# Antibody Fv against 50S ribosomal protein L9 from Mycoplasmatota

Target, 50S ribosomal protein L9: MKKLKSEIDGKKVTLGIQIGQDGKLFGAVTTKQIVEAFEQVHHILIDKKKVELSSDINSVGIYTATVQLHKDIKAQFEVHIIEK

Starting design, VH and VL: VH: EVQLQESGPSLVKPSQTLSLTCSVTGDSISSKEASWIRKFPGNKLEYMGYIIANGSTYYHPSLKSRISITRDTSKNQHYLQLSSVTTEDTATYYCANVFLEYWGEGTLVTVSA VL: DIVLTQSPATLSVTPGDSVSLSCRASQSVSNYLHWYQQKSHESPRLLIKYASTLHSGIPSRFSGSGSGTDFTLSINSVETEDFGMYFCQQSYDKPYTFGGGTKLEIK

In silico complex, binder last:
């Protein structure tokens, strides 16, 4: 688990999302989308139920996601939300 | 419309700390996250780092021991501190959003004895 | 670090000419390559994001192409306000880096 933490820490994933006229995202950004994109880029499987976001994603920006790998082991990566 | 404006001293002596402020208007996201970039004489640009909404920071590895990026969201301000400056830190300093879509006007900081 | 190499260093043209500016990356940056213009005494201005997407408010005479390691900024029929510096920038991997620039100047 400590090895898996070192492989996840500091990584990023980028999601392109359509935004409306007011600059807010169309629809929700889900942990499923995030972990699927992370796997596609980094080839690391993450259980979406173990992922917690720093805040609700409602606009473009950089967010953090925390992965609970074990009772006492967490990893953290960035989620970059850009305009499609 | 988002506006960013850098402010601070234009002259800093070697070994001192360079301190700059970026004031933000027009966007609540830009009050929470921002980046700093500098342009050296000779047109070399360096992405120095950023701060994001939850307060986490990223710093260019070559600056990590000397740089601090902070913010005060109640004032809509971001701050850059660069310690132990040398003449090699002479540059125009810009704040921008984290995706570099909009930039401040820039402020020239000269490091000279 | 990913190095971006821009060529030519200087390009001298007459208004009305069409030009292309090159940016080459030392490793693939996918489409995370962006183009900026900077005129004297001004801040950088985003022209093209993600290799080929024209930024809002930028004239259509600007276009971008390429992916991976080889990228091109094209200006169709250069206008007098286009003279200045042009930089590419990659956001694929940290540290994010800029090219050394191409100066577009009047012949």
């Amino acid at each position: 688990m400590k090895k898996l933490k070192s492989e996840i820490d500091g990584k990023k994933v980028t999601l392109g999302i359509q935004i409306g006229q007011d600059g807010k995202l169309f629809g929700a950004v889900t942990t499923k989308q995030i972990v699927e994109a992370f796997e596609q880029v980094h080839h690391i499987l993450i259980d979406k139920k173990k992922v917690e976001l720093s805040s609700d994603i409602n606009s473009v920006g950089i967010y953090t996601a925390t992965v609970q790998l074990h009772k006492d082991i967490k990893a953290q990566f960035e989620v970059h939300i850009i305009e499609k | 419309e988002v506006q960013l404006q850098e402010s601070g001293p234009s002259l800093v002596k070697p070994s001192q700390t360079l301190s700059l402020t970026c004031s933000v208007t027009g966007d609540s996201i830009s009050s929470k996250e921002a980046s700093w970039i500098r342009k050296f004489p000779g047109n070399k640009l360096e992405y120095m780092g950023y701060i994001i909404a939850n307060g986490s920071t990223y710093y260019h590895p070559s600056l990590k021991s000397r740089i601090s990026i902070t913010r005060d969201t109640s004032k809509n301000q971001h701050y850059l501190q660069l310690s132990s400056v040398t003449t090699e830190d002479t540059a125009t300093y810009y704040c921008a959003n984290v995706f570099l879509e909009y930039w401040g006007e820039g402020t020239l900081v000269t490091v000279s004895a | 670090d990913i190095v971006l190499t821009q060529s030519p260093a200087t390009l001298s043209v007459t208004p009305g000419d069409s030009v292309s500016l090159s940016c080459r990356a030392s490793q693939s940056v996918s489409n995370y390559l962006h183009w900026y213009q900077q005129k004297s005494h001004e801040s950088p201005r985003l022209l093209i994001k993600y290799a080929s997407t024209l930024h809002s408010g930028i004239p259509s005479r600007f276009s971008g192409s390429g992916s991976g390691t080889d990228f091109t900024l094209s200006i169709n029929s250069v206008e007098t306000e286009d003279f200045g510096m042009y930089f590419c920038q990659q956001s694929y991997d940290k540290p994010y880096t800029f090219g050394g620039g191409t100066k577009l100047e009047i012949k």

Structures and binding outcomes alike are computed here; nothing has been measured.

## 1. VL: isoleucine in place of Tyr96

Residues are numbered sequentially along each chain. The current lead is the starting design. Tyr96 sits in CDR-L3, where its ring lies against target Lys12. The replacement is isoleucine.

It is predicted to be deleterious, so the starting design remains the current lead. Ile96 has no steady contact with the target. Nearby VL residues pick up some: Tyr32 hydrogen-bonds to the backbone of target Thr14, Tyr50 meets Thr14, and Tyr92 meets target Val41. These don't make up for the loss, perhaps because isoleucine has neither ring nor charge to offer a lysine.

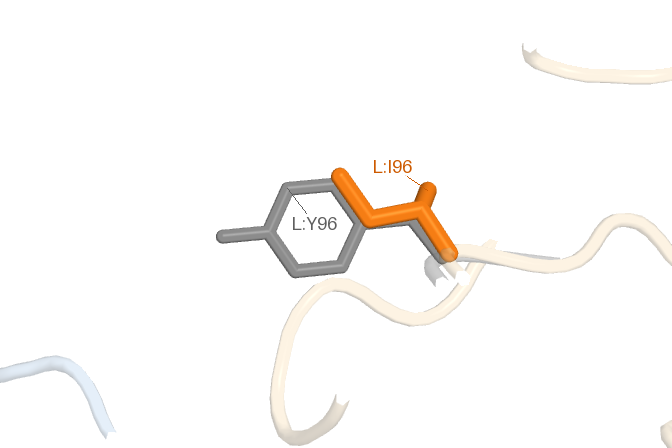
Isoleucine in place of VL Tyr96, with the old side chain gray, the new one orange and target residues blue; no target residue is close enough to be drawn. The close-ups each come from a single predicted structure, whose polar contacts are dashed; the discussion ignores those that don't recur across predictions.

## 2. VL: asparagine in place of Ser30, isoleucine in place of Tyr32

Both positions are in CDR-L1. Ser30 has no steady contact with the target, while Tyr32 rests against target Thr14.

Computed binding goes down sharply, and the lead stays as it was. The model finds no reliable placement for this variant, so there are no new contacts to interpret. Nor can the pair be separated: either replacement, or the two together, could be responsible.

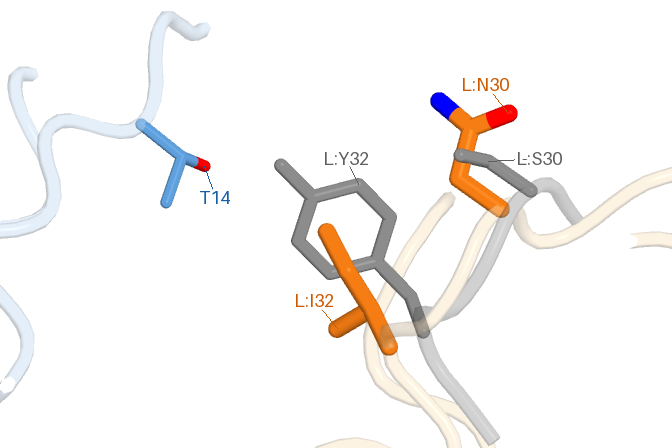
Asparagine in place of VL Ser30 and isoleucine in place of VL Tyr32, near target Thr14.

## 3. VH: leucine in place of Phe99

Phe99, in CDR-H3, reaches a hydrophobic stretch of the target and touches Gly61, Ile62 and Ile82. Leucine is also hydrophobic, but has no aromatic ring.

This is a far poorer predicted binder, and the lead is kept. The binder's position on the target is no longer predicted with confidence. Because leucine is as greasy as this patch would seem to ask, polarity does not explain the drop, and the contacts offer no other answer.

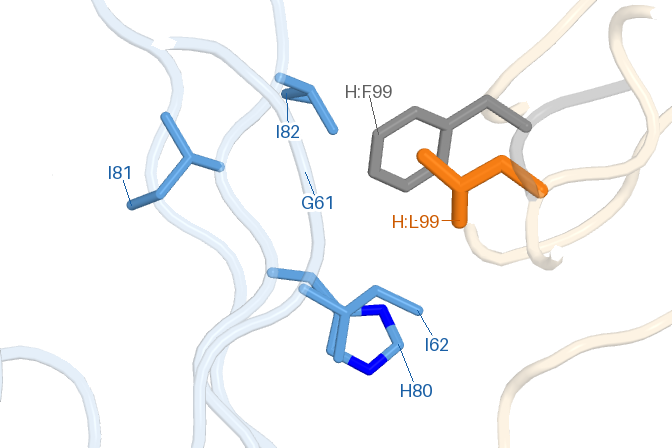
Leucine in place of VH Phe99, with target Gly61, Ile62, His80, Ile81 and Ile82.

## 4. VH: isoleucine in place of Phe99

The same residue, with the same contacts to target Gly61, Ile62 and Ile82, now becomes isoleucine.

The replacement is predicted to be neutral, and the lead does not change. Ile99 only grazes target His80 and Ile82, and VH Tyr50 loses its contact with Ile62. In exchange, VH Glu33 meets Ile62, and VL Tyr32 touches target Lys12 and hydrogen-bonds to the backbone of Thr14. Those gains may offset the losses. Why isoleucine is tolerated and leucine is not, the contacts don't say.

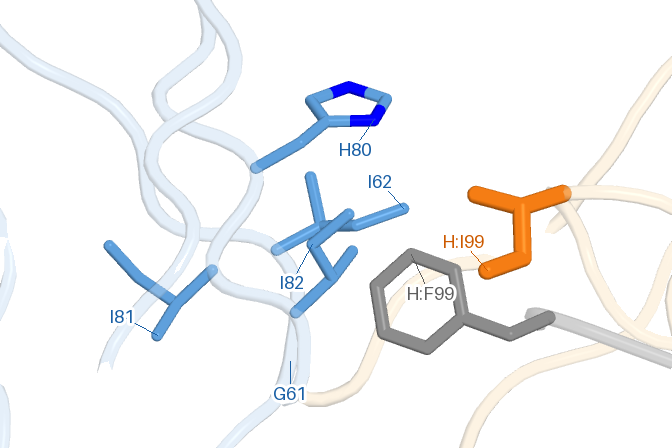
Isoleucine in place of VH Phe99, with target Gly61, Ile62, His80, Ile81 and Ile82.

## 5. VL: isoleucine in place of Tyr32, serine in place of Tyr50

Tyr32 (CDR-L1) lies against target Thr14, and Tyr50 (CDR-L2) against target Ile82. This round replaces both tyrosines with smaller residues.

Predicted affinity is much lower, and the lead stands. Again the model offers no trustworthy pose. Removing two aromatic side chains at once may leave too little surface in contact, but the round cannot show which one matters more.

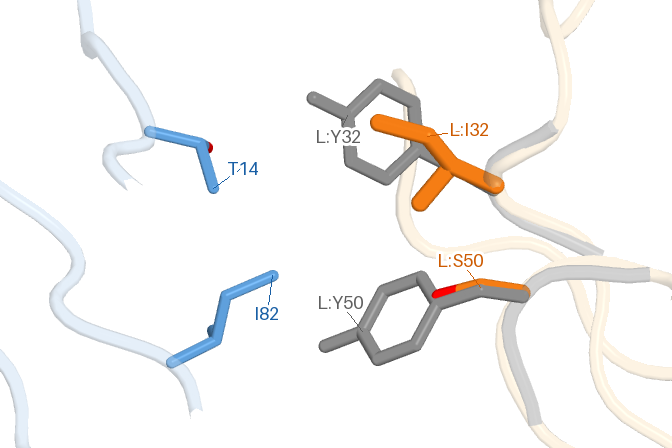
Isoleucine in place of VL Tyr32 and serine in place of VL Tyr50, laid onto the earlier design's pose, with target Thr14 and Ile82.

## 6. VL: isoleucine in place of Tyr32, aspartate in place of Tyr96

Tyr32 touches target Thr14 and Tyr96 touches target Lys12. The second replacement puts a negative charge beside that lysine.

The pair is predicted to be deleterious, and the lead is unchanged. Asp96 does form a salt bridge with Lys12, as opposite charges should. Ile32, however, only brushes target Val41, and VH Asn54 loses its hydrogen bond to target Thr64. VL Tyr50 gains a contact with Thr14. The new salt bridge is evidently not enough in this combination.

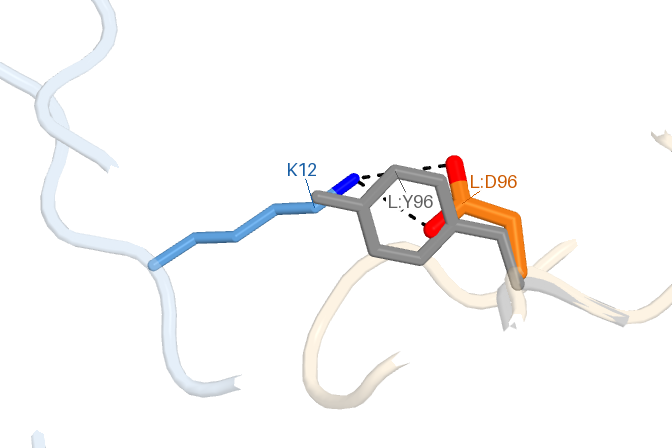
Aspartate in place of VL Tyr96, with the old binder laid onto the new pose, near target Lys12.

## 7. VL: histidine in place of Lys94

Lys94, in CDR-L3, forms a salt bridge with target Glu78.

Histidine makes a poorer predicted binder, so the lead is retained. His94 loses Glu78 and comes only marginally near target Gly10. VH Asn54 also gives up its hydrogen bond to Thr64, although VL Tyr32 gains contacts with target Lys12 and Val41 and a hydrogen bond to the backbone of Thr14. The likely reason is charge: histidine is shorter than lysine and mostly neutral, so it is a weaker partner for a glutamate.

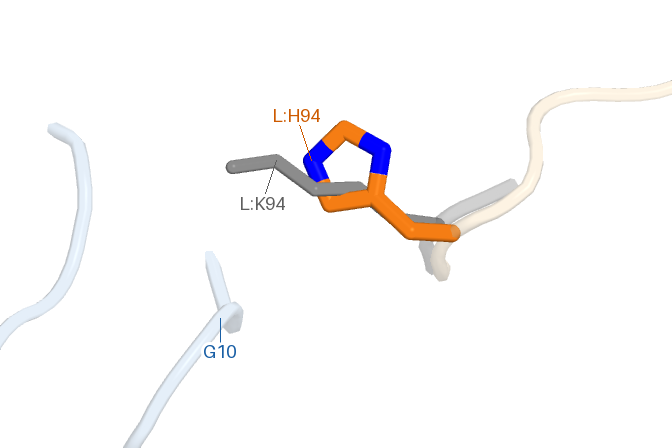
Histidine in place of VL Lys94, with the old binder laid onto the new pose, near target Gly10.

## 8. VL: serine in place of Tyr50, aspartate in place of Tyr96

Tyr50 rests on target Ile82 and Tyr96 on target Lys12. Tyr32 stays a tyrosine here.

Computed binding goes up, and this double replacement becomes the current lead. Ser50 has no steady contact, but Asp96 forms a salt bridge with Lys12. VL Tyr32 now touches target Val13 and Val41 and hydrogen-bonds to the backbone of Thr14. Two hydrogen bonds disappear: VH Asn54 to Thr64, and the one from the backbone of VL Ser91 to Lys12. The charge pairing probably helps, though the round does not isolate it from the change at position 50.

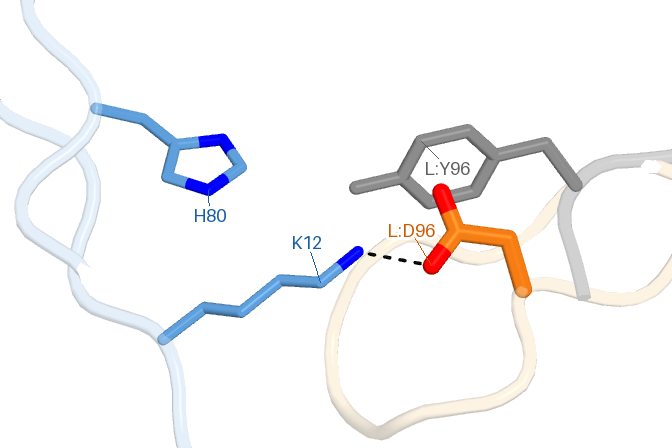
Aspartate in place of VL Tyr96, with target Lys12 and His80.

## 9. VH: isoleucine in place of Phe99; VL: glycine in place of Tyr32

In the current lead, VH Phe99 touches target Gly61, Ile62, His80, Ile81 and Ile82. VL Tyr32 touches Val13, Thr14 and Val41 and hydrogen-bonds to the backbone of Thr14.

The pair is predicted to be strongly deleterious and is not carried forward. No dependable pose emerges. Glycine has no side chain to replace any of the tyrosine's contacts, which may be much of the problem, but the two replacements are not separated.

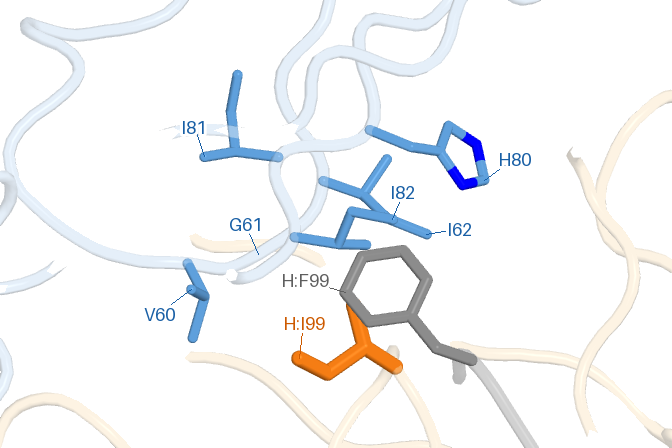
Isoleucine in place of VH Phe99, with target Val60, Gly61, Ile62, His80, Ile81 and Ile82.

## 10. VH: tyrosine in place of Ile29; VL: phenylalanine in place of Tyr32

VH Ile29, in CDR-H1, sits at the margin, only just reaching target Val60. VL Tyr32 has the contacts described in round 9. Phenylalanine keeps its ring but lacks the hydroxyl.

Predicted affinity is far lower, and the lead holds. The model is unsure where this variant sits, so the contacts explain nothing, and the blame cannot be divided between the two chains.

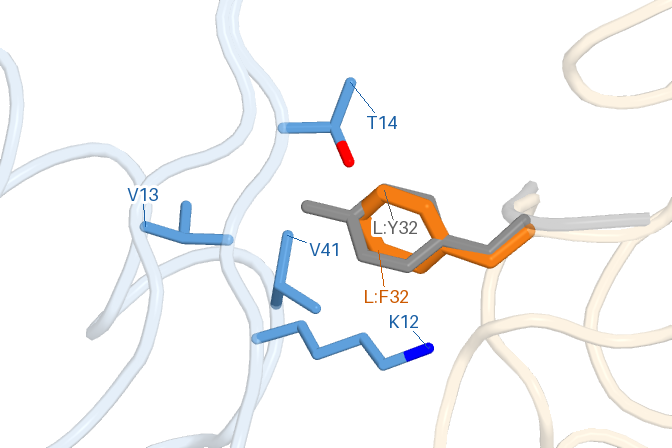
Phenylalanine in place of VL Tyr32, laid onto the earlier design's pose, with target Lys12, Val13, Thr14 and Val41.

## 11. VL: glutamate in place of Tyr32, histidine in place of Lys94

Tyr32 is as before. Lys94 touches target Gly10, Lys12 and Glu78, and forms a salt bridge with Glu78.

The outcome is predicted to be neutral, and the lead stays. Glu32 hydrogen-bonds to target Thr14; His94 touches Lys12 and hydrogen-bonds to Glu78. The backbone of VL Ser91 regains its hydrogen bond to Lys12, while VL Asp93 loses a salt bridge with target Lys11. Polar contacts seem to stand in for those removed, though only the pair is tested.

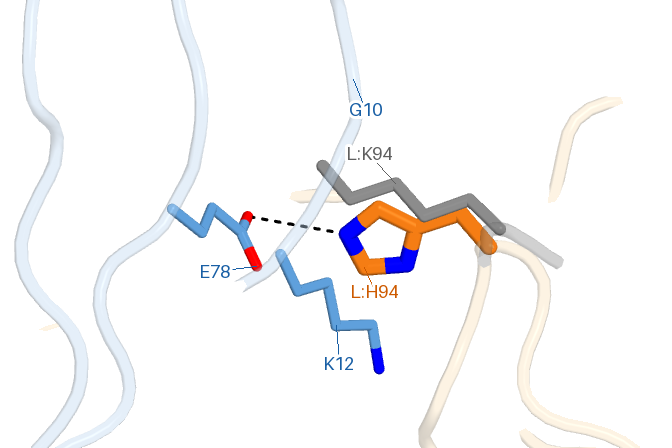
Histidine in place of VL Lys94, with target Gly10, Lys12 and Glu78.

## 12. VH: serine in place of Asn54; VL: tyrosine in place of Asp96

VH Asn54, in CDR-H2, makes slight contact with target Ser54. VL Asp96 holds its salt bridge with target Lys12, and this replacement restores the starting tyrosine.

This is a much poorer predicted binder, so the lead is kept. Its pose is not reliable. Losing the negative charge opposite Lys12 is a plausible cause, but the serine came with it and cannot be excluded.

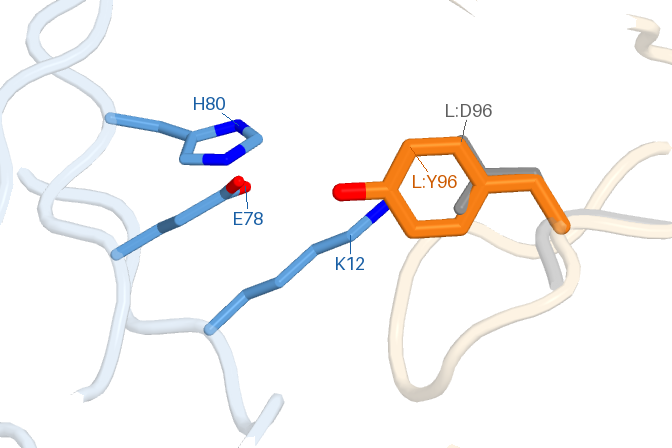
Tyrosine in place of VL Asp96, laid onto the earlier design's pose, with target Lys12, Glu78 and His80.

## 13. VL: asparagine in place of Ser30, aspartate in place of Asn31

Both neighbors are in CDR-L1. Ser30 hardly reaches target Val41, and Asn31 has no steady contact.

The pair is predicted to be beneficial and becomes the current lead. Asn30 now sits against Val41, while Asp31 still touches nothing steadily. Asparagine's larger side chain probably accounts for the new contact; whether it accounts for the whole gain is not shown.

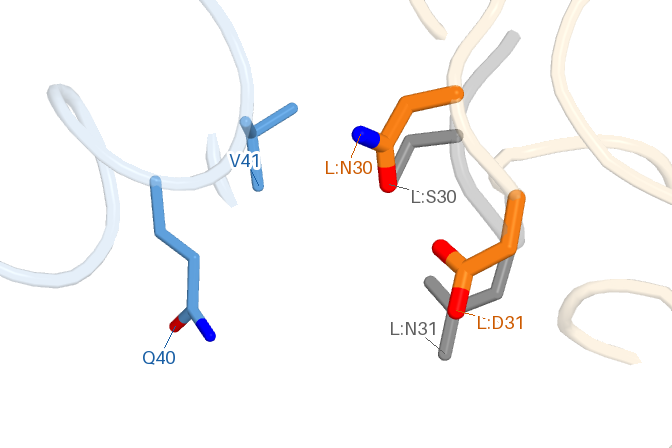
Asparagine in place of VL Ser30 and aspartate in place of VL Asn31, with target Gln40 and Val41.

## 14. VL: proline in place of Tyr32

Tyr32 still touches target Val13, Thr14 and Val41 and hydrogen-bonds to the backbone of Thr14. It is the only residue replaced.

Computed binding goes down by a large margin, and the lead is unchanged. Pro32 makes no steady contact. Elsewhere in VL, Asn30 loses Val41, and Tyr92 loses target Lys11 and a backbone-to-backbone hydrogen bond with Lys12. Ser91 and Lys94 gain hydrogen bonds, to Lys12 and to the backbone of Gly10. Proline's rigidity may disturb the loop around it.

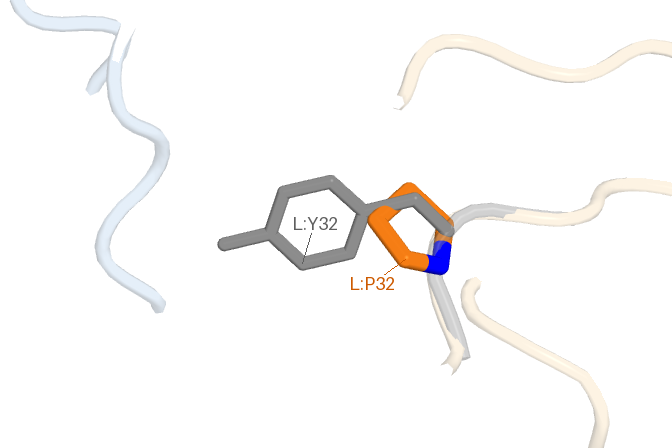
Proline in place of VL Tyr32, with the old binder laid onto the new pose; no target residue is close enough to be drawn.

## 15. VL: isoleucine in place of Tyr32

The same tyrosine, with the same contacts, is now replaced by isoleucine, again alone.

This is a better predicted binder and becomes the current lead. The pose shifts, and Ile32 settles against target Thr14 and Ile82. VL Asn30 hydrogen-bonds to target Gln40, VH Asn54 to Thr64, and VH Ile52 meets Glu78. The shift costs VH Glu33 its contacts with Gly61 and Ile62, and VH Tyr50 its contact with Ile62. A hydrophobic side chain plausibly suits Ile82, but the contacts don't fully explain why isoleucine succeeds here after failing in earlier pairs.

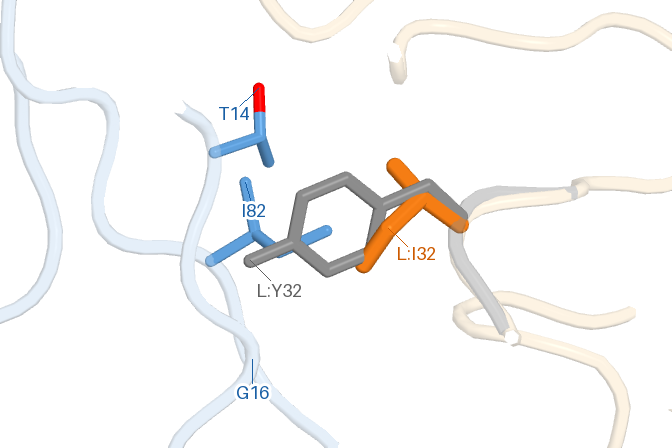
Isoleucine in place of VL Tyr32, with the old binder laid onto the new pose, near target Thr14, Gly16 and Ile82.

## 16. VH: tryptophan in place of Tyr50, tyrosine in place of Phe99

Tyr50, in CDR-H2, touches target Glu78 and hydrogen-bonds to it. Phe99 touches Gly61, Ile62, His80, Ile81 and Ile82.

The pair is predicted to be highly deleterious, and the lead remains. No convincing pose is found. Tyrosine brings a polar hydroxyl to a mostly hydrophobic patch, which may hurt, but tryptophan's bulk at position 50 could equally be at fault.

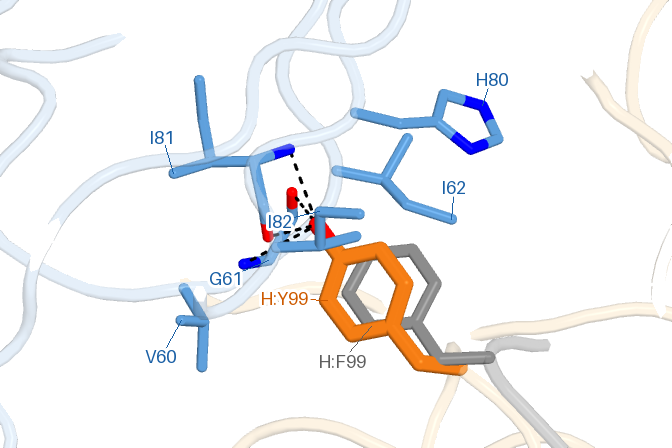
Tyrosine in place of VH Phe99, with target Val60, Gly61, Ile62, His80, Ile81 and Ile82.

## The final design

The overall best is the design from round 15, with Asn30, Asp31, Ile32, Ser50 and Asp96 in VL and the starting VH. It is predicted to bind far better than the starting design.

Final design, VH and VL: VH: EVQLQESGPSLVKPSQTLSLTCSVTGDSISSKEASWIRKFPGNKLEYMGYIIANGSTYYHPSLKSRISITRDTSKNQHYLQLSSVTTEDTATYYCANVFLEYWGEGTLVTVSA VL: DIVLTQSPATLSVTPGDSVSLSCRASQSVNDILHWYQQKSHESPRLLIKSASTLHSGIPSRFSGSGSGTDFTLSINSVETEDFGMYFCQQSYDKPDTFGGGTKLEIK

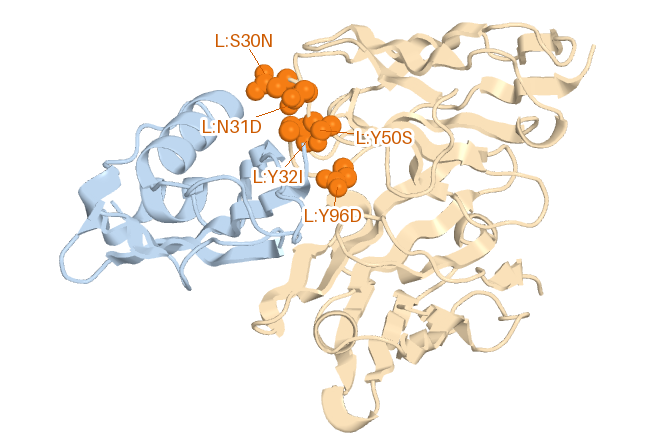
The whole final complex, with the target pale blue, the binder pale orange and the side chains that differ from the start shown as orange spheres.

## What this target wants from a binder

The predictions favor a hydrophobic center with charged and polar contacts around it. At the center, VH Phe99 covers target Gly61, Ile62 and the strand from His80 to Ile82, helped by VH Val98 and Ile52. Phenylalanine is the safest choice at 99: isoleucine alone is neutral, leucine alone is strongly unfavorable, and tyrosine was tried only alongside another replacement.

Charge should complement the target. An acid at VL 96 pairs with target Lys12, although its benefit appeared only together with Ser50 and not together with Ile32 in the starting design. A lysine at VL 94 pairs with target Glu78; histidine alone is worse there, and only breaks even alongside Glu32. VL Lys49 similarly pairs with target Glu83.

Polar side chains suit the edges. VH Tyr50 hydrogen-bonds to Glu78, VH Asn54 to Thr64, VL Asn30 to Gln40, and VL Ser50 to the backbone of Glu83. Of these, Asn30 and Ser50 arrived in pairs, so their separate value is unknown.

VL 32 depends most on its surroundings. Isoleucine is favored there once Asn30, Asp31, Ser50 and Asp96 are in place, yet it was part of three unfavorable pairs in the starting design. Proline is best avoided, and a replacement at this position is worth testing again whenever its neighbors change.